Tuning a minibinder against an LprI-domain protein

The target, a Pseudoalteromonas lysozyme inhibitor LprI N-terminal domain-containing protein: MKRTNLMALSLLLAPSVHALDNLRDCSALESDHPEKAKKYIQCLDQNIELLKSSEQTWFQKLKLDIEKIQEDTGNTQLLPIIKRAASNQVNYMEDTCRWRYLHKMPNPTKAAIAYKTCEINLRKQNLETLKMPY

The starting binder, 75 residues long: QDDWLRDFISRLSSGGGSNTDIDEIRGIDVSKLSSSEIQALVEAILNANGGDDYIDVRFSKKAREILRKLLRRLR

In silico complex, binder last:
């Protein structure tokens, strides 16, 4: 199997899959200059998409592993709890980042940055939780 | 086997209705896929199955077998 087509796809996604230490370092782009603020936000958005992809991947791994455990043991309560925890994490993150966004209004650039940096931090924490041994 | 993988991702993106032979996955050396390749395939499978609700998405039997094979490489 040739990997050239997937290599092109993996170039678009490569930094995200190697966990948190492969996220882009956006700090050099942070500034008051309007064009740098645009590039800074784009960098943050790229990191968010990398984290979302990693979260979804690790969640599907957890879900499939737990489905196997439930099949082997007959314990059927695990998956509903895991799904509820995932939904609660999403709601927690959205509310936590929403008040940080509103705190910076009416400056829409600062508000967007506040939300996106909050989201990155909480998604990193969630990813660590999804990777915990079981 | 690159042509197969490209064709597989394309079939998943188009809804996968004529893709019945998931056994071609057995021909992929999963140990040689990078983590980014695994994530791209997982994302394609999720999108083909209704995407946005990844928490409650239901996979066909064949999609689940593919995902188990791919995700076995993650801890």

The site is largely helical and centers on target residues Ser53 to Glu67, with Lys83 and Ala86 alongside. The binder meets it with its third and fourth helices, the loop between them and its tail. All structures and outcomes here are computed, not measured, so any gain, loss or lack of change in binding is a computational prediction. Each candidate mutates the reference, the best binder so far, and is compared with it.

1. Q: What do F59Y and R75Q do to the starting design? A: The pair is strongly disfavored by the calculation. In the reference, binder Phe59 rests against target Gln60, and binder Arg75 hydrogen-bonds to target Lys61 through the backbone. The candidate has no reliable modelled placement, so neither mutation can be singled out.

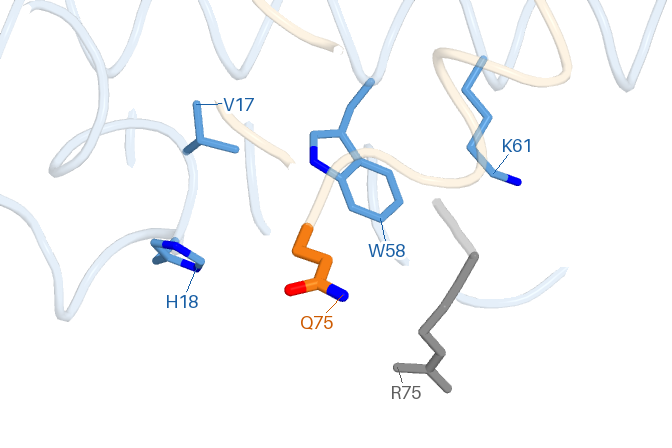
R75Q overlaid on the reference pose near target Trp58 and Lys61, with the old side chain gray, the new one orange and target residues blue. Only one of the repeated predictions is pictured each time, with dashes for its possible hydrogen bonds; some don't hold up in repeat predictions, and the text doesn't count them.

2. Q: How does F59Y fare with L12F? A: The calculation strongly disfavors it, again without a trustworthy complex. Binder Leu12, in the first helix, has no lasting target contact. Both candidates add a hydroxyl at binder position 59, but neither tests it alone.

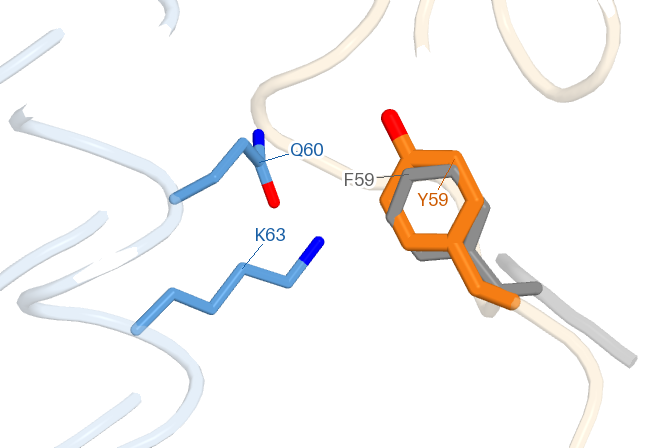
F59Y beside target Gln60 and Lys63.

3. Q: What about S34T, E43L and R64K? A: This candidate is favored and becomes the reference. In the third helix, binder Glu43 only grazes target Ser53, whereas leucine settles against both Ser53 and Gln56. In the fourth, binder Lys64 keeps arginine's salt bridge to target Glu67 and also lies against target Leu64, as binder Leu67 now does. Binder position 34 stays clear of the target. Closer nonpolar packing plausibly helps, though the mutations share the credit.

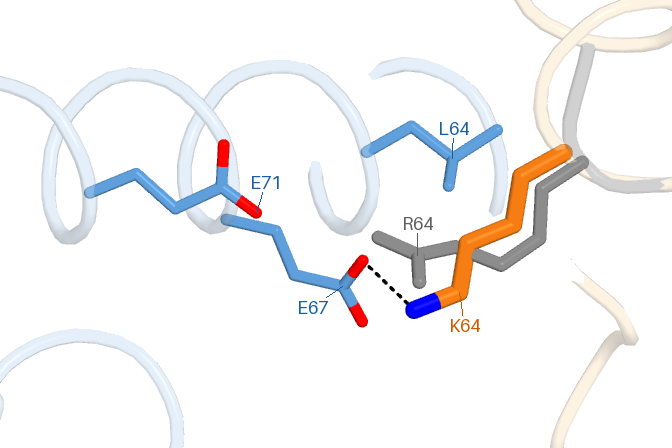
R64K with target Leu64, Glu67 and Glu71.

4. Q: How do S36I, Y54L and D56E compare? A: They are strongly disfavored. In the binder's central loop, Leu54 keeps tyrosine's contacts with target Gln56 and Gln60 but misses target Phe59. Binder Glu56 preserves the salt bridge to target Lys83, and binder Ile36 reaches target His18. Losing an aromatic pairing may hurt, but these modest changes do not fully explain the drop.

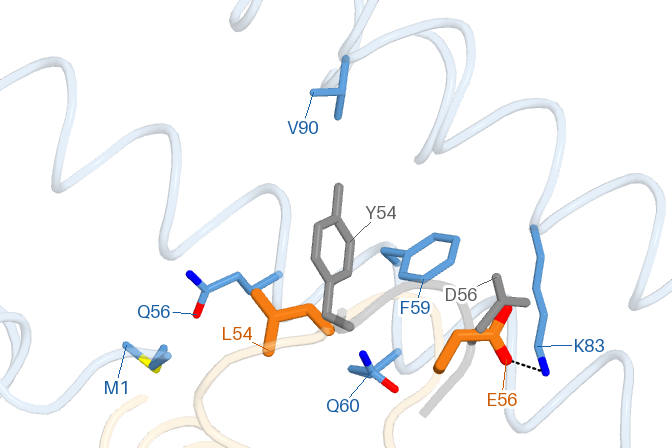
Y54L and D56E among target Gln56, Phe59, Gln60 and Lys83.

5. Q: What happens with E37Q and Y54A? A: The calculation disfavors them. Binder position 37 engages nothing before or after. Binder Ala54 still touches target Gln56 and makes backbone hydrogen bonds to target Gln60 and now Lys63, but target Phe59 is out of reach. Backbone bonding apparently cannot replace the ring.

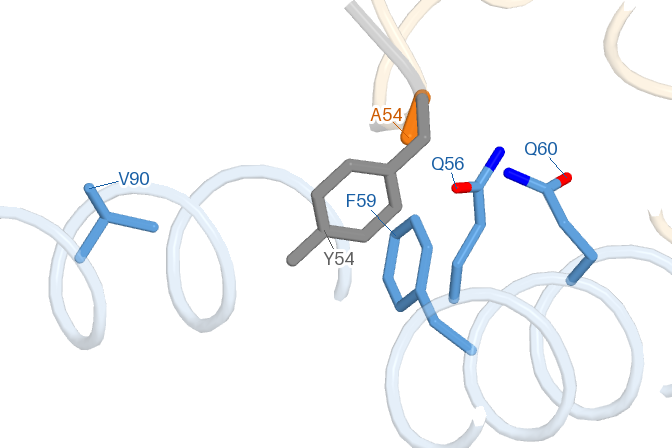
Y54A near target Gln56, Phe59 and Gln60.

6. Q: What comes of F59Y with I66A? A: The pair is favored, and both mutations join the reference. Where binder Phe59 simply leans on target Gln60, tyrosine hydrogen-bonds to it, a sensible match for an amide. Binder position 66, in the fourth helix, is outside the interface with either residue. Since F59Y also appears in candidates 1 and 2, any benefit seems to depend on the surrounding sequence, and I66A may contribute.

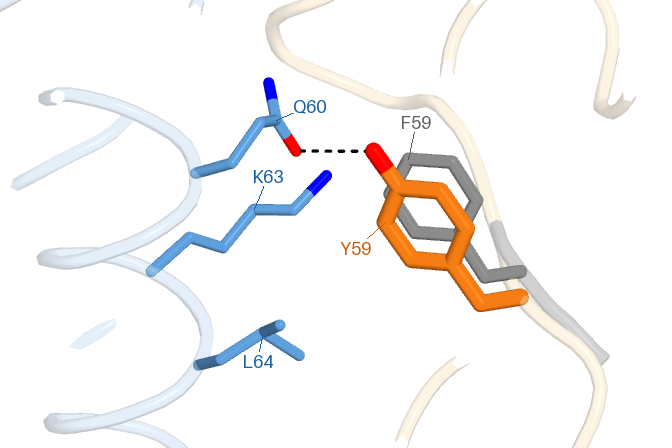
F59Y with target Gln60, Lys63 and Leu64.

7. Q: Where do D21P, Y54A and D56N lead? A: They are strongly disfavored, and the binder repositions. Binder Ala54 has none of tyrosine's contacts, and binder Ile55 leaves target Phe59, Lys63 and Lys83. Uncharged binder Asn56 gives up the Lys83 salt bridge for hydrogen bonds to target Gln60 and Glu67. Binder Pro21 makes no target contact, although proline could strain the second helix.

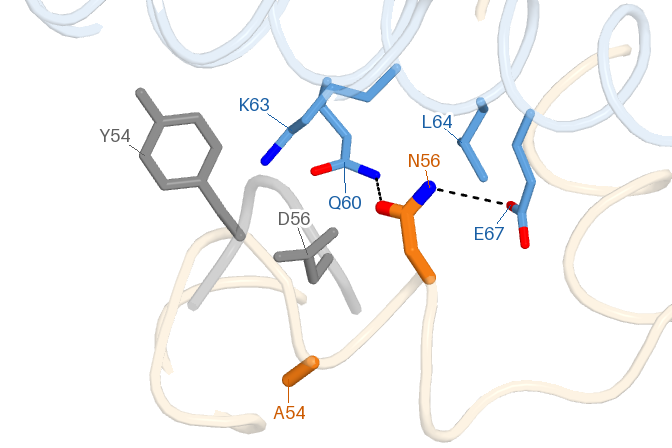
D56N and Y54A near target Gln60, Lys63 and Glu67, with the old binder overlaid on the new pose.

8. Q: And Y54A alongside I22L? A: The calculation strongly disfavors this pairing. Binder position 22 stays off the target, but the binding arrangement changes, with binder Ala54 disengaged and binder Ile55 losing the same partners as in candidate 7. This time binder Asp56 is unmutated, suggesting that the tyrosine helps seat the loop.

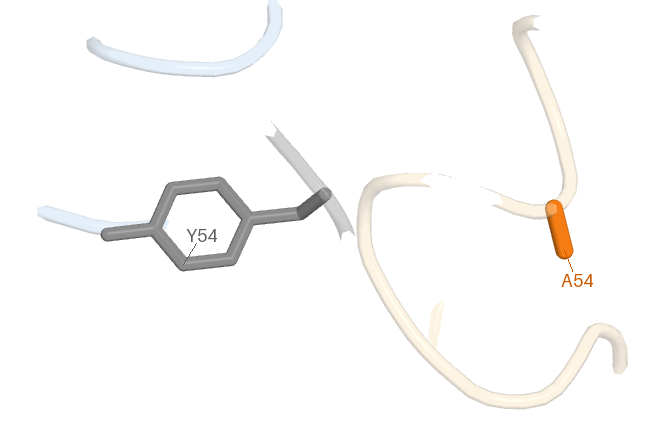
Y54A with the old binder overlaid on the new pose and no target residue close enough to draw.

9. Q: What is the effect of Q39E, L46I and Y59F? A: The set is strongly disfavored. In the third helix, binder Glu39 keeps glutamine's hydrogen bond to target Ser54 and adds one to Trp58, while binder Ile46 extends from target Gln56 to Gln60. However, binder Phe59 loses tyrosine's bond to Gln60, the binder moves, and its Tyr54 lets go of target Gln56, Phe59 and Gln60. The new contacts seem poor compensation.

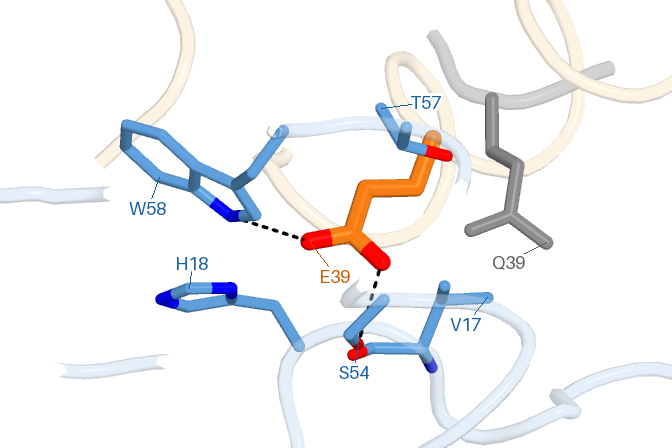
Q39E near target Ser54, Thr57 and Trp58, with the old binder overlaid on the new pose.

10. Q: How are L46Q and D56N judged? A: They are disfavored by the calculation. Binder Gln46 trades leucine's packing against target Gln56 for a hydrogen bond to Gln60. Binder Asn56 again abandons target Lys83 for the region around Gln60, Lys63 and Glu67. In the altered arrangement, binder Tyr54 loses its usual partners, so the added polar bonds may come at the loop's expense.

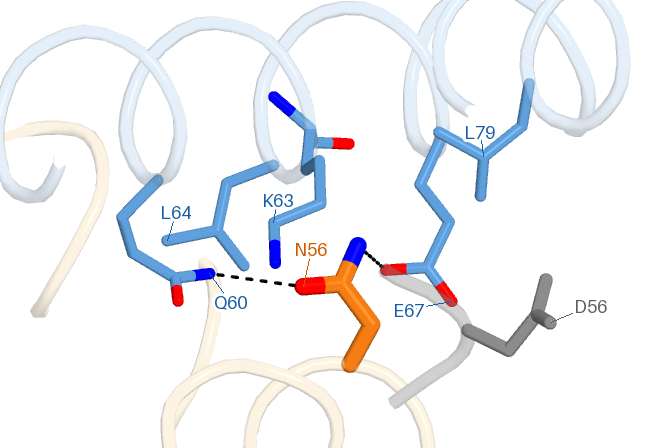
D56N near target Gln60, Lys63 and Glu67, with the old binder overlaid on the new pose.

11. Q: What about S10R, I28M and L46I? A: This combination is disfavored. Binder positions 10 and 28 have no stable target partners in either version, and binder Ile46 keeps leucine's contact with target Gln56 while adding Gln60. The contacts do not explain the result, though isoleucine's early branching generally suits a helix less well than leucine.

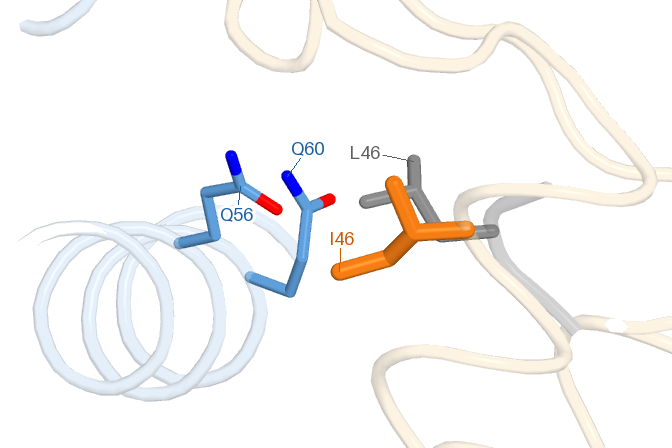
L46I beside target Gln56 and Gln60.

12. Q: How do I55M, K64H and L71Y perform? A: The calculation strongly disfavors them and finds no dependable binding arrangement. In the reference, binder Ile55 nestles among target Phe59, Lys83 and Ala86, binder Lys64 pairs with target Glu67, and binder Leu71 lies against target Gln60 and Lys61. A more flexible chain, a mostly neutral histidine or a bulkier ring could each upset that fit.

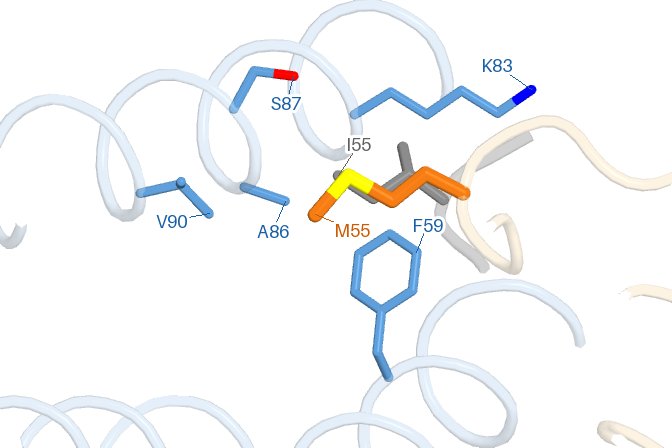
I55M overlaid on the reference pose near target Phe59, Lys83 and Ala86.

13. Q: What follows from S35V with L46Q? A: The pair is strongly disfavored, and the modelled complex is too uncertain to read. Binder Ser35 has no regular target partner, while binder Leu46 covers target Gln56. As in candidate 10, a polar amide may be a poor substitute there, but valine's effect on the third helix cannot be separated out.

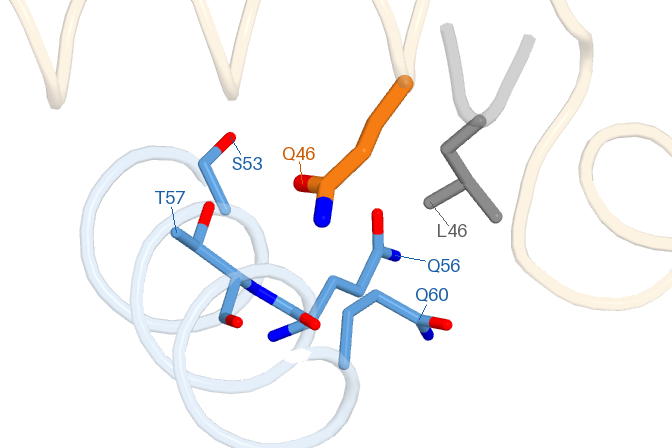
L46Q overlaid on the reference pose near target Ser53, Gln56, Thr57 and Gln60.

14. Q: How does the binder take Q39Y, I55L and Y59T? A: They are strongly disfavored, with no credible placement on the target. The mutations replace binder Gln39, which bonds to target Ser54, reshape binder Ile55 beside target Phe59, and shorten binder Tyr59, which bonds to target Gln60. Threonine keeps a hydroxyl but probably lacks the reach, though any of these changes could be responsible.

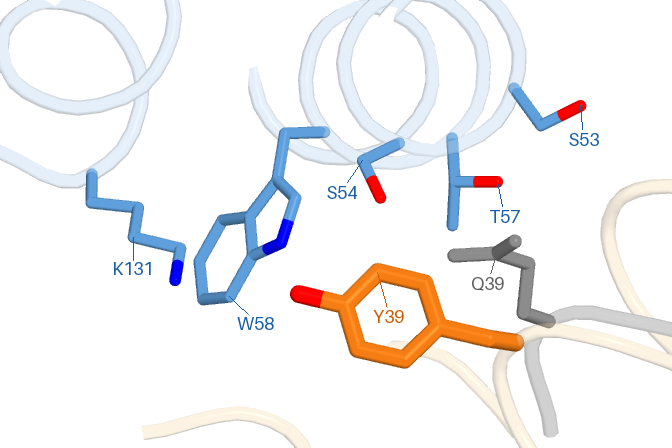
Q39Y overlaid on the reference pose near target Ser53, Ser54, Thr57 and Trp58.

15. Q: What do L43H, Y59R and L74Y bring? A: The calculation strongly disfavors the trio. Binder His43 adds hydrogen bonds to target Ser53 and Thr57, and binder Tyr74, in the tail, keeps leucine's packing against target Thr57 and Trp58. But binder Arg59 loses the link to target Gln60, and the binder resettles with its Arg75 near target Lys61. That lost bond and the meeting of like charges may both cost something.

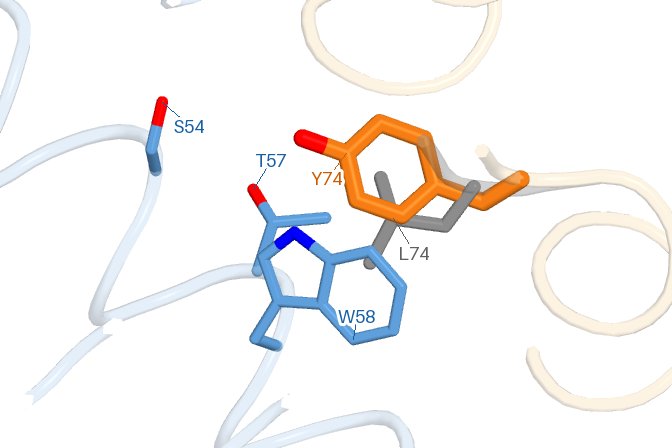
L74Y near target Ser54, Thr57 and Trp58, with the old binder overlaid on the new pose.

16. Q: What happens with K61P and R75Q? A: The calculation is essentially neutral, and the reference stands. Binder position 61, in the fourth helix, makes no target contact as lysine or proline. Binder position 75 only brushes target Trp58 with either side chain, so its charge seems dispensable in this background.

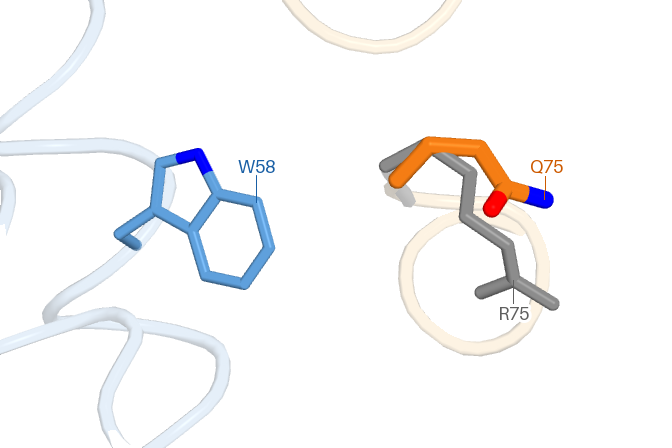
R75Q beside target Trp58.

Candidate 6 is the best overall, strongly favored over the start by the calculation and with a confidently predicted interface. It carries S34T, E43L, F59Y, R64K and I66A.

Its sequence: QDDWLRDFISRLSSGGGSNTDIDEIRGIDVSKLTSSEIQALVLAILNANGGDDYIDVRYSKKAKEALRKLLRRLR

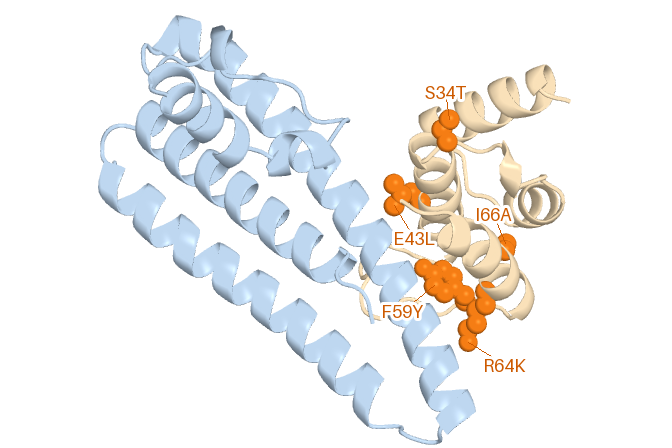
The whole final complex, with the target pale blue, the binder pale orange and side chains that differ from the start as orange spheres.

What does this target want? In the binder's central loop, the predictions favor aromatic Tyr54 against target Gln56 and Phe59, branched Ile55 against target Phe59 and Ala86, and acidic Asp56 opposite target Lys83. Binder Tyr59 supplies a hydrogen bond to target Gln60, in the background of candidate 6.

On either side, they favor leucines at binder positions 43, 46, 67, 71 and 74, lying along the target helix from Ser53 to Leu64. Polar anchors complete the fit: binder Gln39 for target Ser54, and positively charged binder Lys64 and Arg68 for target Glu67.

The predictions argue against shrinking binder Tyr54, neutralizing Asp56, replacing Leu46, or trading the loop's seating for extra hydrogen bonds. Every candidate changes several residues, so these preferences remain inferences.